Side-chain changes in a minibinder designed against a Lactiplantibacillus flavodoxin-like protein

The target is a flavodoxin-like domain-containing protein from Lactiplantibacillus.

Target sequence: MVHNHSDNQSREDRQAHQTTNRKGKRATQKTIVIYFSETGTTKQAAQKIGQQLGVKTVALKPKQAYSKEYTKMASTAKAQVDRNQHPELAKLNVDLSQYQTIWLGFPTWFHRPPMLINSFFDDVQLKNKTIIPFTTSASSNISESMPYLKKMVKNKQITLHKGLTANDDQAIDKFVKQNK

Starting binder sequence: MKRLTEEDLKELRRDLEDFIKDLEKFLKSKGEEKREAFYDAELALEVFQARANKVMKMAKREV

Structure prediction before any mutation:
Amino acid sequence: MVHNHSDNQSREDRQAHQTTNRKGKRATQKTIVIYFSETGTTKQAAQKIGQQLGVKTVALKPKQAYSKEYTKMASTAKAQVDRNQHPELAKLNVDLSQYQTIWLGFPTWFHRPPMLINSFFDDVQLKNKTIIPFTTSASSNISESMPYLKKMVKNKQITLHKGLTANDDQAIDKFVKQNK
Amino acid sequence: MKRLTEEDLKELRRDLEDFIKDLEKFLKSKGEEKREAFYDAELALEVFQARANKVMKMAKREV
Repeated sequence: MVHNHSDNQSREDRQAHQTTNRKGKRATQKTIVIYFSETGTTKQAAQKIGQQLGVKTVALKPKQAYSKEYTKMASTAKAQVDRNQHPELAKLNVDLSQYQTIWLGFPTWFHRPPMLINSFFDDVQLKNKTIIPFTTSASSNISESMPYLKKMVKNKQITLHKGLTANDDQAIDKFVKQNK
Repeated sequence: MKRLTEEDLKELRRDLEDFIKDLEKFLKSKGEEKREAFYDAELALEVFQARANKVMKMAKREV
């Protein structure tokens, strides 16, 4: 009497279904918005992006805050650029291990990202993550920051996506729809 | 919460004056100094605009 393999066929069908489900149900890529903002302009853009994406938005802060007085703030920030100083990053109040994609927001200072953004790439574990940068600026485009970001991610196994100049709601809306 | 004060207006005036000073340096500079003054002015403009918006929000609450 030949042994019945009906159970094997049923298990293989369930395994194929499970494999198809796992293949068709890739783990949902978790996304977060992280931003640095001194004057609030970048914060407003970050909050709009986070709302449109339906995701958490978290502030990146230096351990030692910039002065609220322009002359002192600008002098400190310019010295950081001129001396290639990466300011100490305050503790980030989020566990990034669960996020695959980070929308990274910053103002454009002196035709580049603030040096705190260098500190972010130095100190935070970002291997195998995707970074989508966005900037706010009175007159500068994200293209001025991209060469610096490319250097920051070099040899760190980070995917750097093209970025956005997030200066108005229409630009934000279009870019978010194209890249969610 | 906070009402608009004369001190808020003094801070706003200082930010505007810093922005204008950077533009004056831009006008009288050449080469790398001119480029640096432009980016200094860009940051000063951002700070002035942010403070102006804050001042207007404070004033709006009083009307």

All structures and effects described here come from comparing computed models of the complex, and none has been measured.

The first mutant combines p.Tyr39Trp and p.Val47Phe in the binder's second helix, and comes out ahead of the starting design in the prediction. Trp39 lies against the target's Phe110 and His111, as the tyrosine did, but gives up a hydrogen bond to Glu144. Where Val47 reached only the target's Tyr70, Phe47 also meets Glu38, Thr39 and Met73. Elsewhere, binder Ala44 gains a backbone hydrogen bond to Tyr70, while binder Asp22 and Arg35 lose their bonds to Tyr70 and His111. The larger aromatic rings plausibly cover more surface, although neither can be credited alone. This mutant becomes the template, the best design so far, on which further mutations are made and judged.

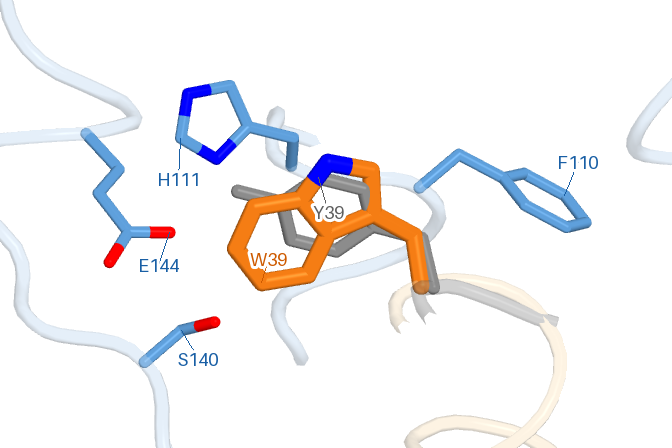
The p.Tyr39Trp site near Phe110, His111 and Glu144, with the old side chain gray, the new one orange and target residues blue. The close-ups each come from a single predicted structure, whose polar contacts are dashed; the text counts only contacts that most of the models share.

With p.Leu43Tyr, also in the second helix, the binder falls far behind the template in the prediction. Leu43 nestles among the target's Tyr70, Met73, Trp109 and Phe110, whereas the mutant cannot be placed reliably on the target. A rigid ring tipped with a hydroxyl is probably too long and polar for this hydrophobic pocket.

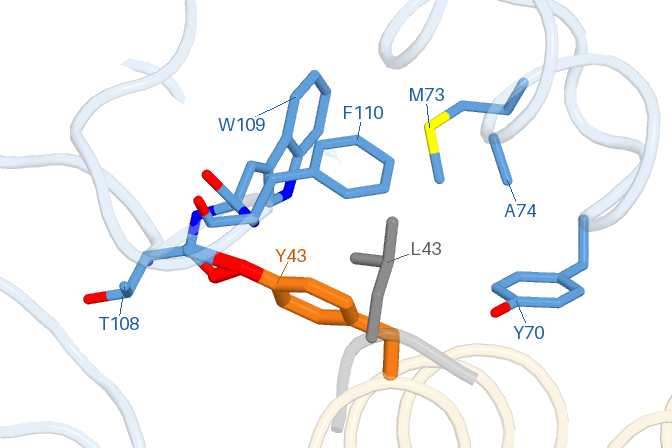
The p.Leu43Tyr site with the target's Tyr70, Met73, Trp109 and Phe110.

At the neighbouring position, p.Glu42Leu comes out far behind. The template's glutamate hydrogen bonds to the target's Ser137, Ser139 and Ser140, including the backbone of the latter two. Leucine can form none of these bonds, which may be why the model finds no dependable arrangement for the complex.

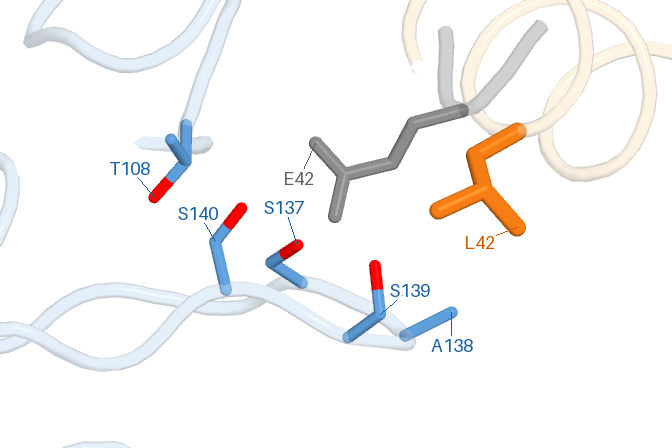
The p.Glu42Leu site beside target residues Ser137 to Ser140.

The p.Phe47Lys mutant also trails by a wide margin, and its position on the target is uncertain. The likely cause is that a flexible, charged chain replaces the flat ring that covered the target's Tyr70, Met73 and their neighbours.

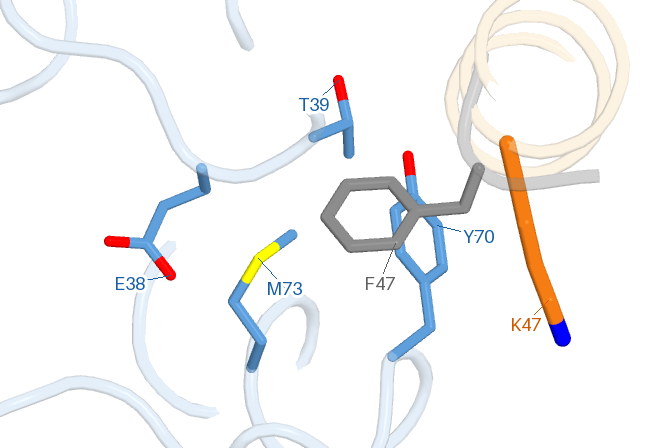
The p.Phe47Lys site with the target's Glu38, Thr39, Tyr70 and Met73.

Earlier in the second helix, p.Phe38Tyr comes out about level with the template. Phe38 only grazes the target's Ser139, and the added hydroxyl forms a hydrogen bond to it. A bond at the edge of an interface may offer little over one to water, and the mutation is not retained.

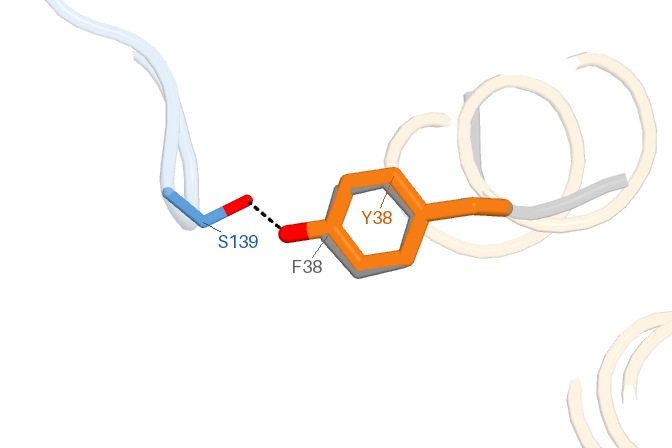
The p.Phe38Tyr site next to the target's Ser139.

Pairing p.Arg14Lys in the first helix with p.Phe47Arg in the second puts the binder far behind. Lys14 preserves the salt bridge to the target's Glu69. Arg47 still touches Thr39 and Tyr70 and bonds to the backbone of Lys68, but no longer reaches Glu38 or Met73. Among other changes, binder Asp18 loses its bond to Thr71 and sits near the like charge of Glu69. The mutations are not separated, but the earlier lysine result points to position 47 as the likelier cause.

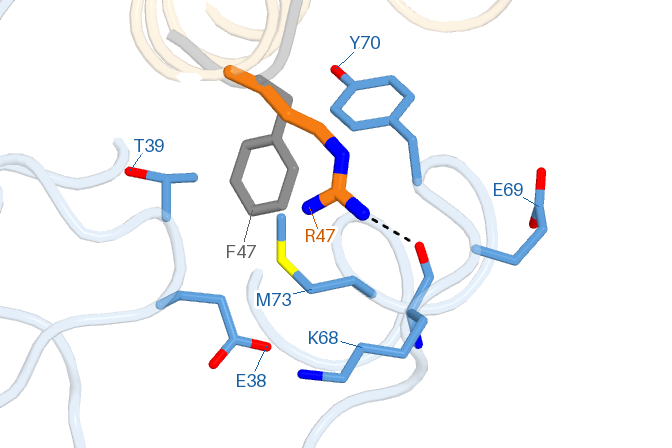
The p.Phe47Arg site with the target's Thr39, Lys68, Tyr70 and Met73.

The prediction places p.Glu42Ala far behind, with no trustworthy model of the complex. Alanine is too small to crowd the target's serine loop, so this result and the leucine one together suggest that the missing carboxylate is what matters.

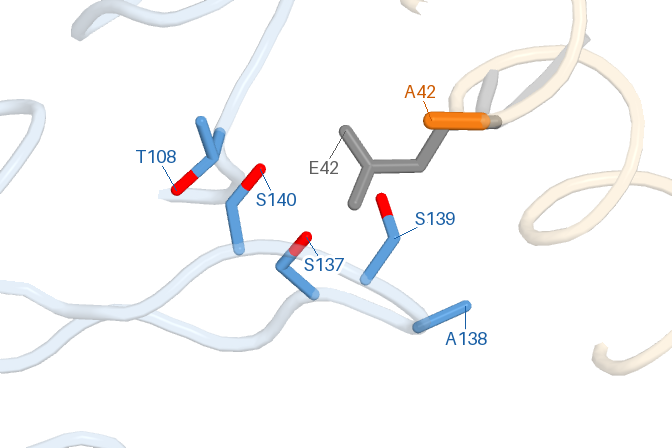
The p.Glu42Ala site beside target residues Ser137 to Ser140.

For p.Phe38Ala, the prediction is essentially a tie. The ring's faint contact with the target's Ser139 disappears and alanine makes no lasting contact of its own, so the ring appears dispensable. The template stays unchanged.

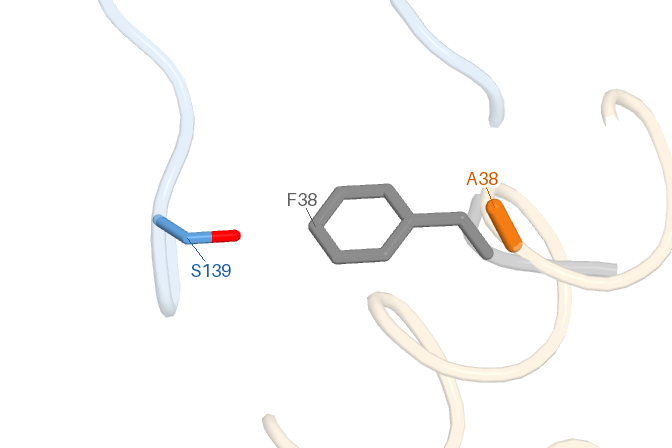
The p.Phe38Ala site near the target's Ser139.

A mutant carrying both p.Trp39Thr and p.Leu43Tyr ends up far behind. It removes the ring that covered the target's Phe110 and His111, alters the pocket leucine, and yields no credible placement. Tyr43 does this by itself, so the effect of Thr39 cannot be judged.

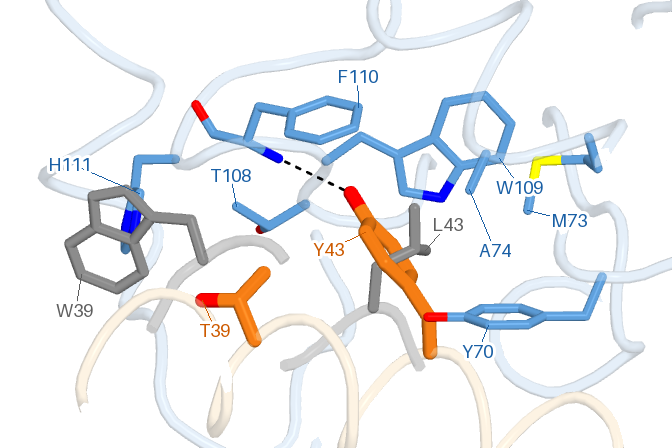
The p.Trp39Thr and p.Leu43Tyr sites with the target's Tyr70, Trp109, Phe110 and His111.

In the first helix, p.Asp18Thr moves the design ahead in the prediction. Threonine keeps the contact with the target's Tyr70 but lacks the aspartate's hydrogen bond to Thr71, while binder Leu43 and Leu45 lose touch with Met73 and Ala138, respectively. These contacts do not explain the gain, though removing a negative charge near the target's Glu69 may help. Thr18 joins Trp39 and Phe47 in the template.

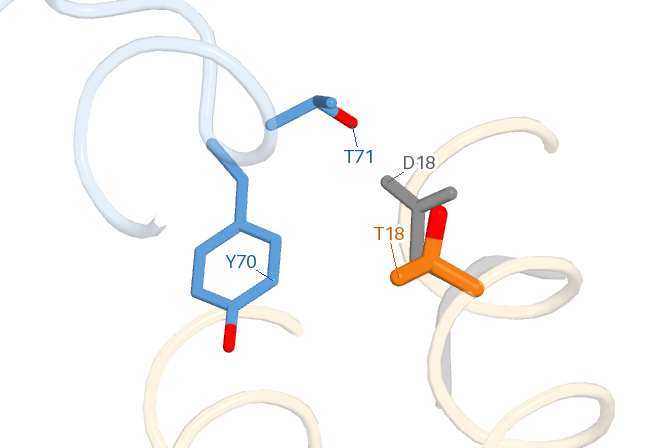
The p.Asp18Thr site with the target's Tyr70 and Thr71.

Further along the second helix, p.Ala50Lys comes out far behind this new template. Both side chains touch the target's Thr39, so the contacts give no clear reason. A long, charged residue may be hard to accommodate where a methyl group already reaches the target.

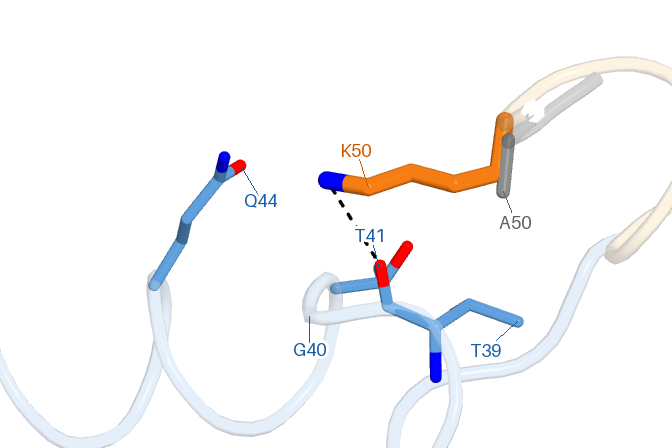
The p.Ala50Lys site with the target's Thr39, Gly40, Thr41 and Gln44.

With p.Trp39Asn, the binder drops far behind. Asparagine hydrogen bonds to the target's His111 but gives up the broad contact with that residue and Phe110. Binder Glu46 also loses hold of the target's Thr39, and Glu42 of the Ser139 backbone, although Leu43 and Leu45 pick up contacts with Ala74 and Ala138. A small polar group seems a poor substitute for stacking an aromatic face against these rings.

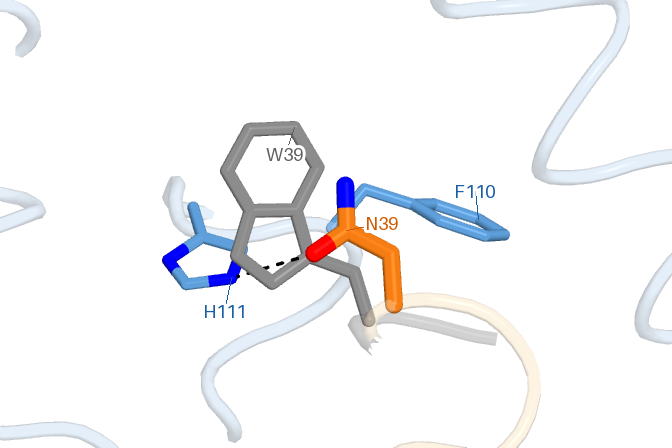
The p.Trp39Asn site with the target's Phe110 and His111.

The p.Glu42Ser mutant lags far behind in the prediction. Serine retains a bond to the target's Ser139, but the rest of the glutamate's network is gone, as is the bond from binder Glu46 to Thr41. Polarity alone is apparently insufficient without glutamate's reach or charge.

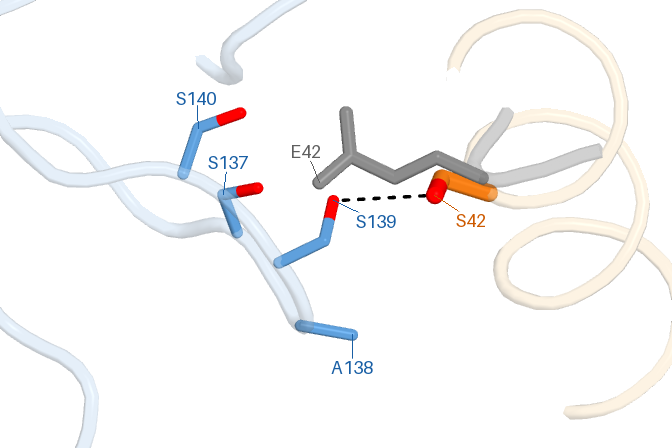
The p.Glu42Ser site beside target residues Ser137 to Ser140.

Reversing the charge with p.Glu42Arg leaves the design far behind, and the complex is no longer modelled with confidence. Arginine has the length, but it donates hydrogen bonds where glutamate accepts them, which probably suits the loop's backbone amides and hydroxyls poorly.

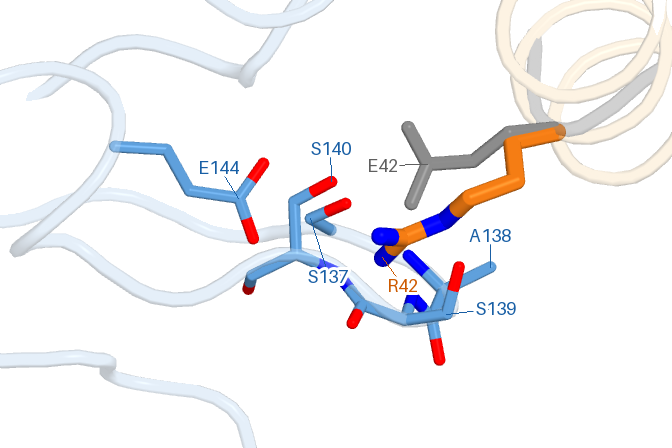
The p.Glu42Arg mutant laid onto the template's pose, with the target's Ser137 to Ser140 and Glu144.

The prediction puts p.Phe38Met far behind. Methionine has no stable contact with the target, and binder Glu42 loses its bonds to Ser137 and to the backbone of Ser139 and Ser140. Since tyrosine and alanine were tolerated on the previous template, the contacts at position 38 cannot account for this, and any effect is probably indirect.

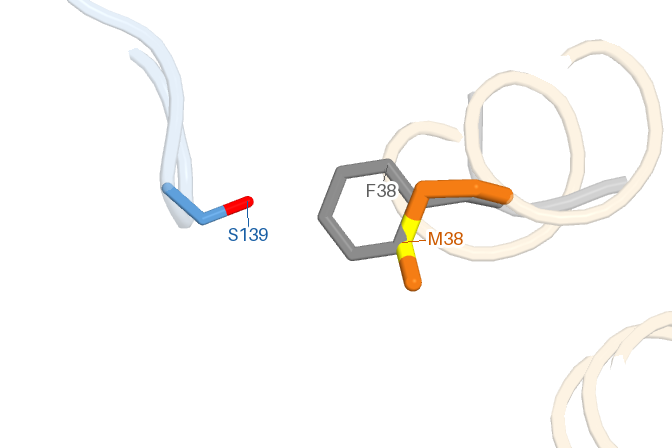
The p.Phe38Met site near the target's Ser139.

Together, p.Trp39His and p.Glu42Tyr come out far behind, with no reliable placement. A smaller ring replaces the one covering the target's Phe110 and His111, and a bulky neutral ring replaces the carboxylate at the serine loop. Losing Glu42 could suffice, given its other substitutions, so histidine's own effect remains unknown.

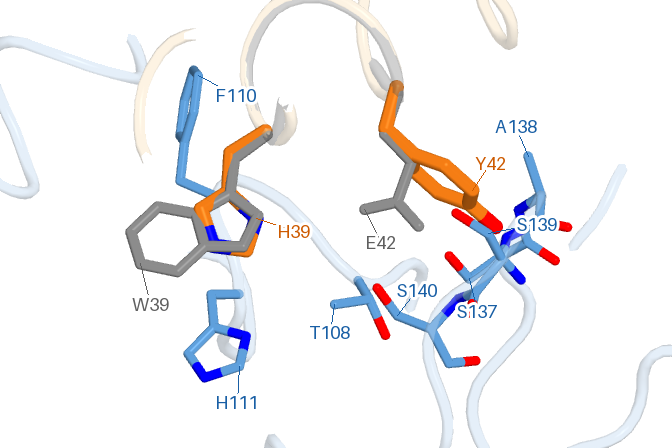
The p.Trp39His and p.Glu42Tyr mutant laid onto the template's pose, with the target's Phe110, His111 and Ser137 to Ser140.

In the middle of the second helix, p.Ala44Met comes out ahead in the prediction. Alanine touched the target's Tyr70 and made a backbone hydrogen bond to it, whereas methionine lacks that bond but spreads over both Tyr70 and Thr71. The binder also shifts: its Asp15 takes over from Thr18 against Tyr70, Thr18 bonds to Thr71, and Trp39 bonds to His111. Glu42 releases Ser137 and the Ser139 backbone, so those particular bonds seem negotiable. The gain may reflect the added nonpolar surface, the new seating or both, and Met44 enters the template.

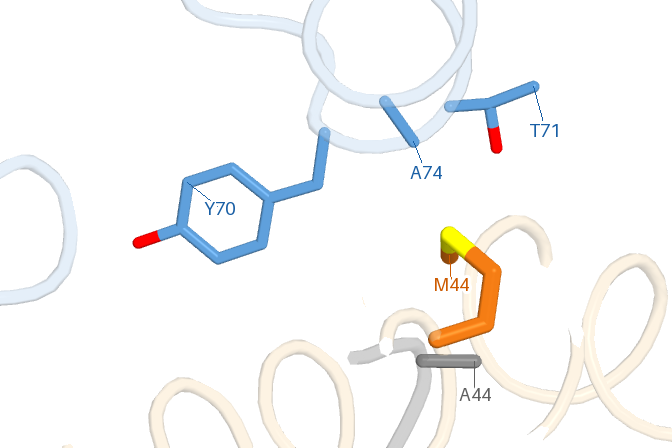
The p.Ala44Met site with the target's Tyr70, Thr71 and Ala74.

Two residues along, p.Glu46Tyr falls far behind. In the shifted template, Glu46 lies along the target's Ser137 and Ala138, bonding to the serine and to the alanine's backbone. The mutant is modelled in a different orientation, with Tyr46 against Ala74, Ser75 and Lys78, which suggests that the glutamate helps set the binder's position.

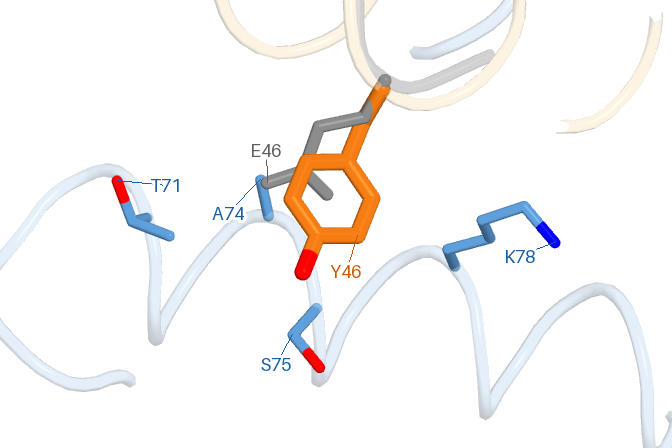
The p.Glu46Tyr site with the template laid onto the new pose, near the target's Ala74, Ser75 and Lys78.

The best design overall carries p.Asp18Thr, p.Tyr39Trp, p.Ala44Met and p.Val47Phe. It comes out far ahead of the starting design in the prediction, and its interface is modelled with confidence.

Final binder sequence: MKRLTEEDLKELRRDLETFIKDLEKFLKSKGEEKREAFWDAELMLEFFQARANKVMKMAKREV

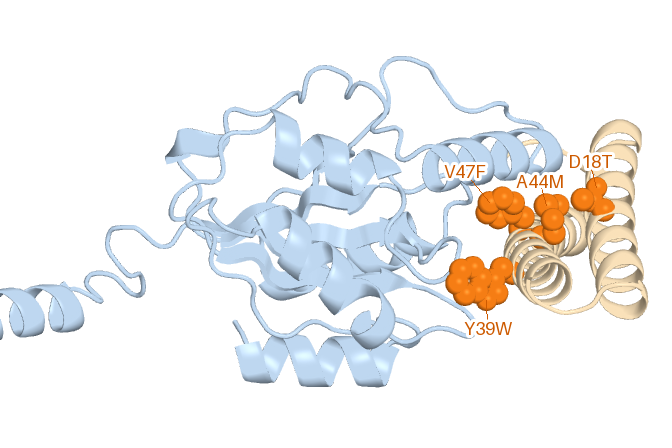
The final complex, with the target pale blue, the binder pale orange and the side chains that differ from the start as orange spheres.

Against this target, the predictions favor a hydrophobic strip along the binder's second helix. It comprises a large aromatic residue at 39 over the target's Phe110 and His111, leucine at 43 against Ala74, Trp109 and Phe110, methionine at 44 over Tyr70 and Thr71, and phenylalanine at 47 against Tyr70, Met73 and Trp109. Beside it they favor two glutamates: Glu42, which bonds to the target's His111 in the final model, and Glu46, which holds the Ser137 loop. Neutral threonine is preferred to aspartate at binder position 18, and alanine to lysine at 50. Salt bridges from binder Arg14 to Glu69 and Asp40 to Lys78 are also present, but their value is untested. Position 38 offers no predicted gain, and methionine there is disfavored. The changes to avoid are replacing either glutamate, putting tyrosine at 43, shrinking 39 to a small polar residue, and placing a positive charge at 47 or 50.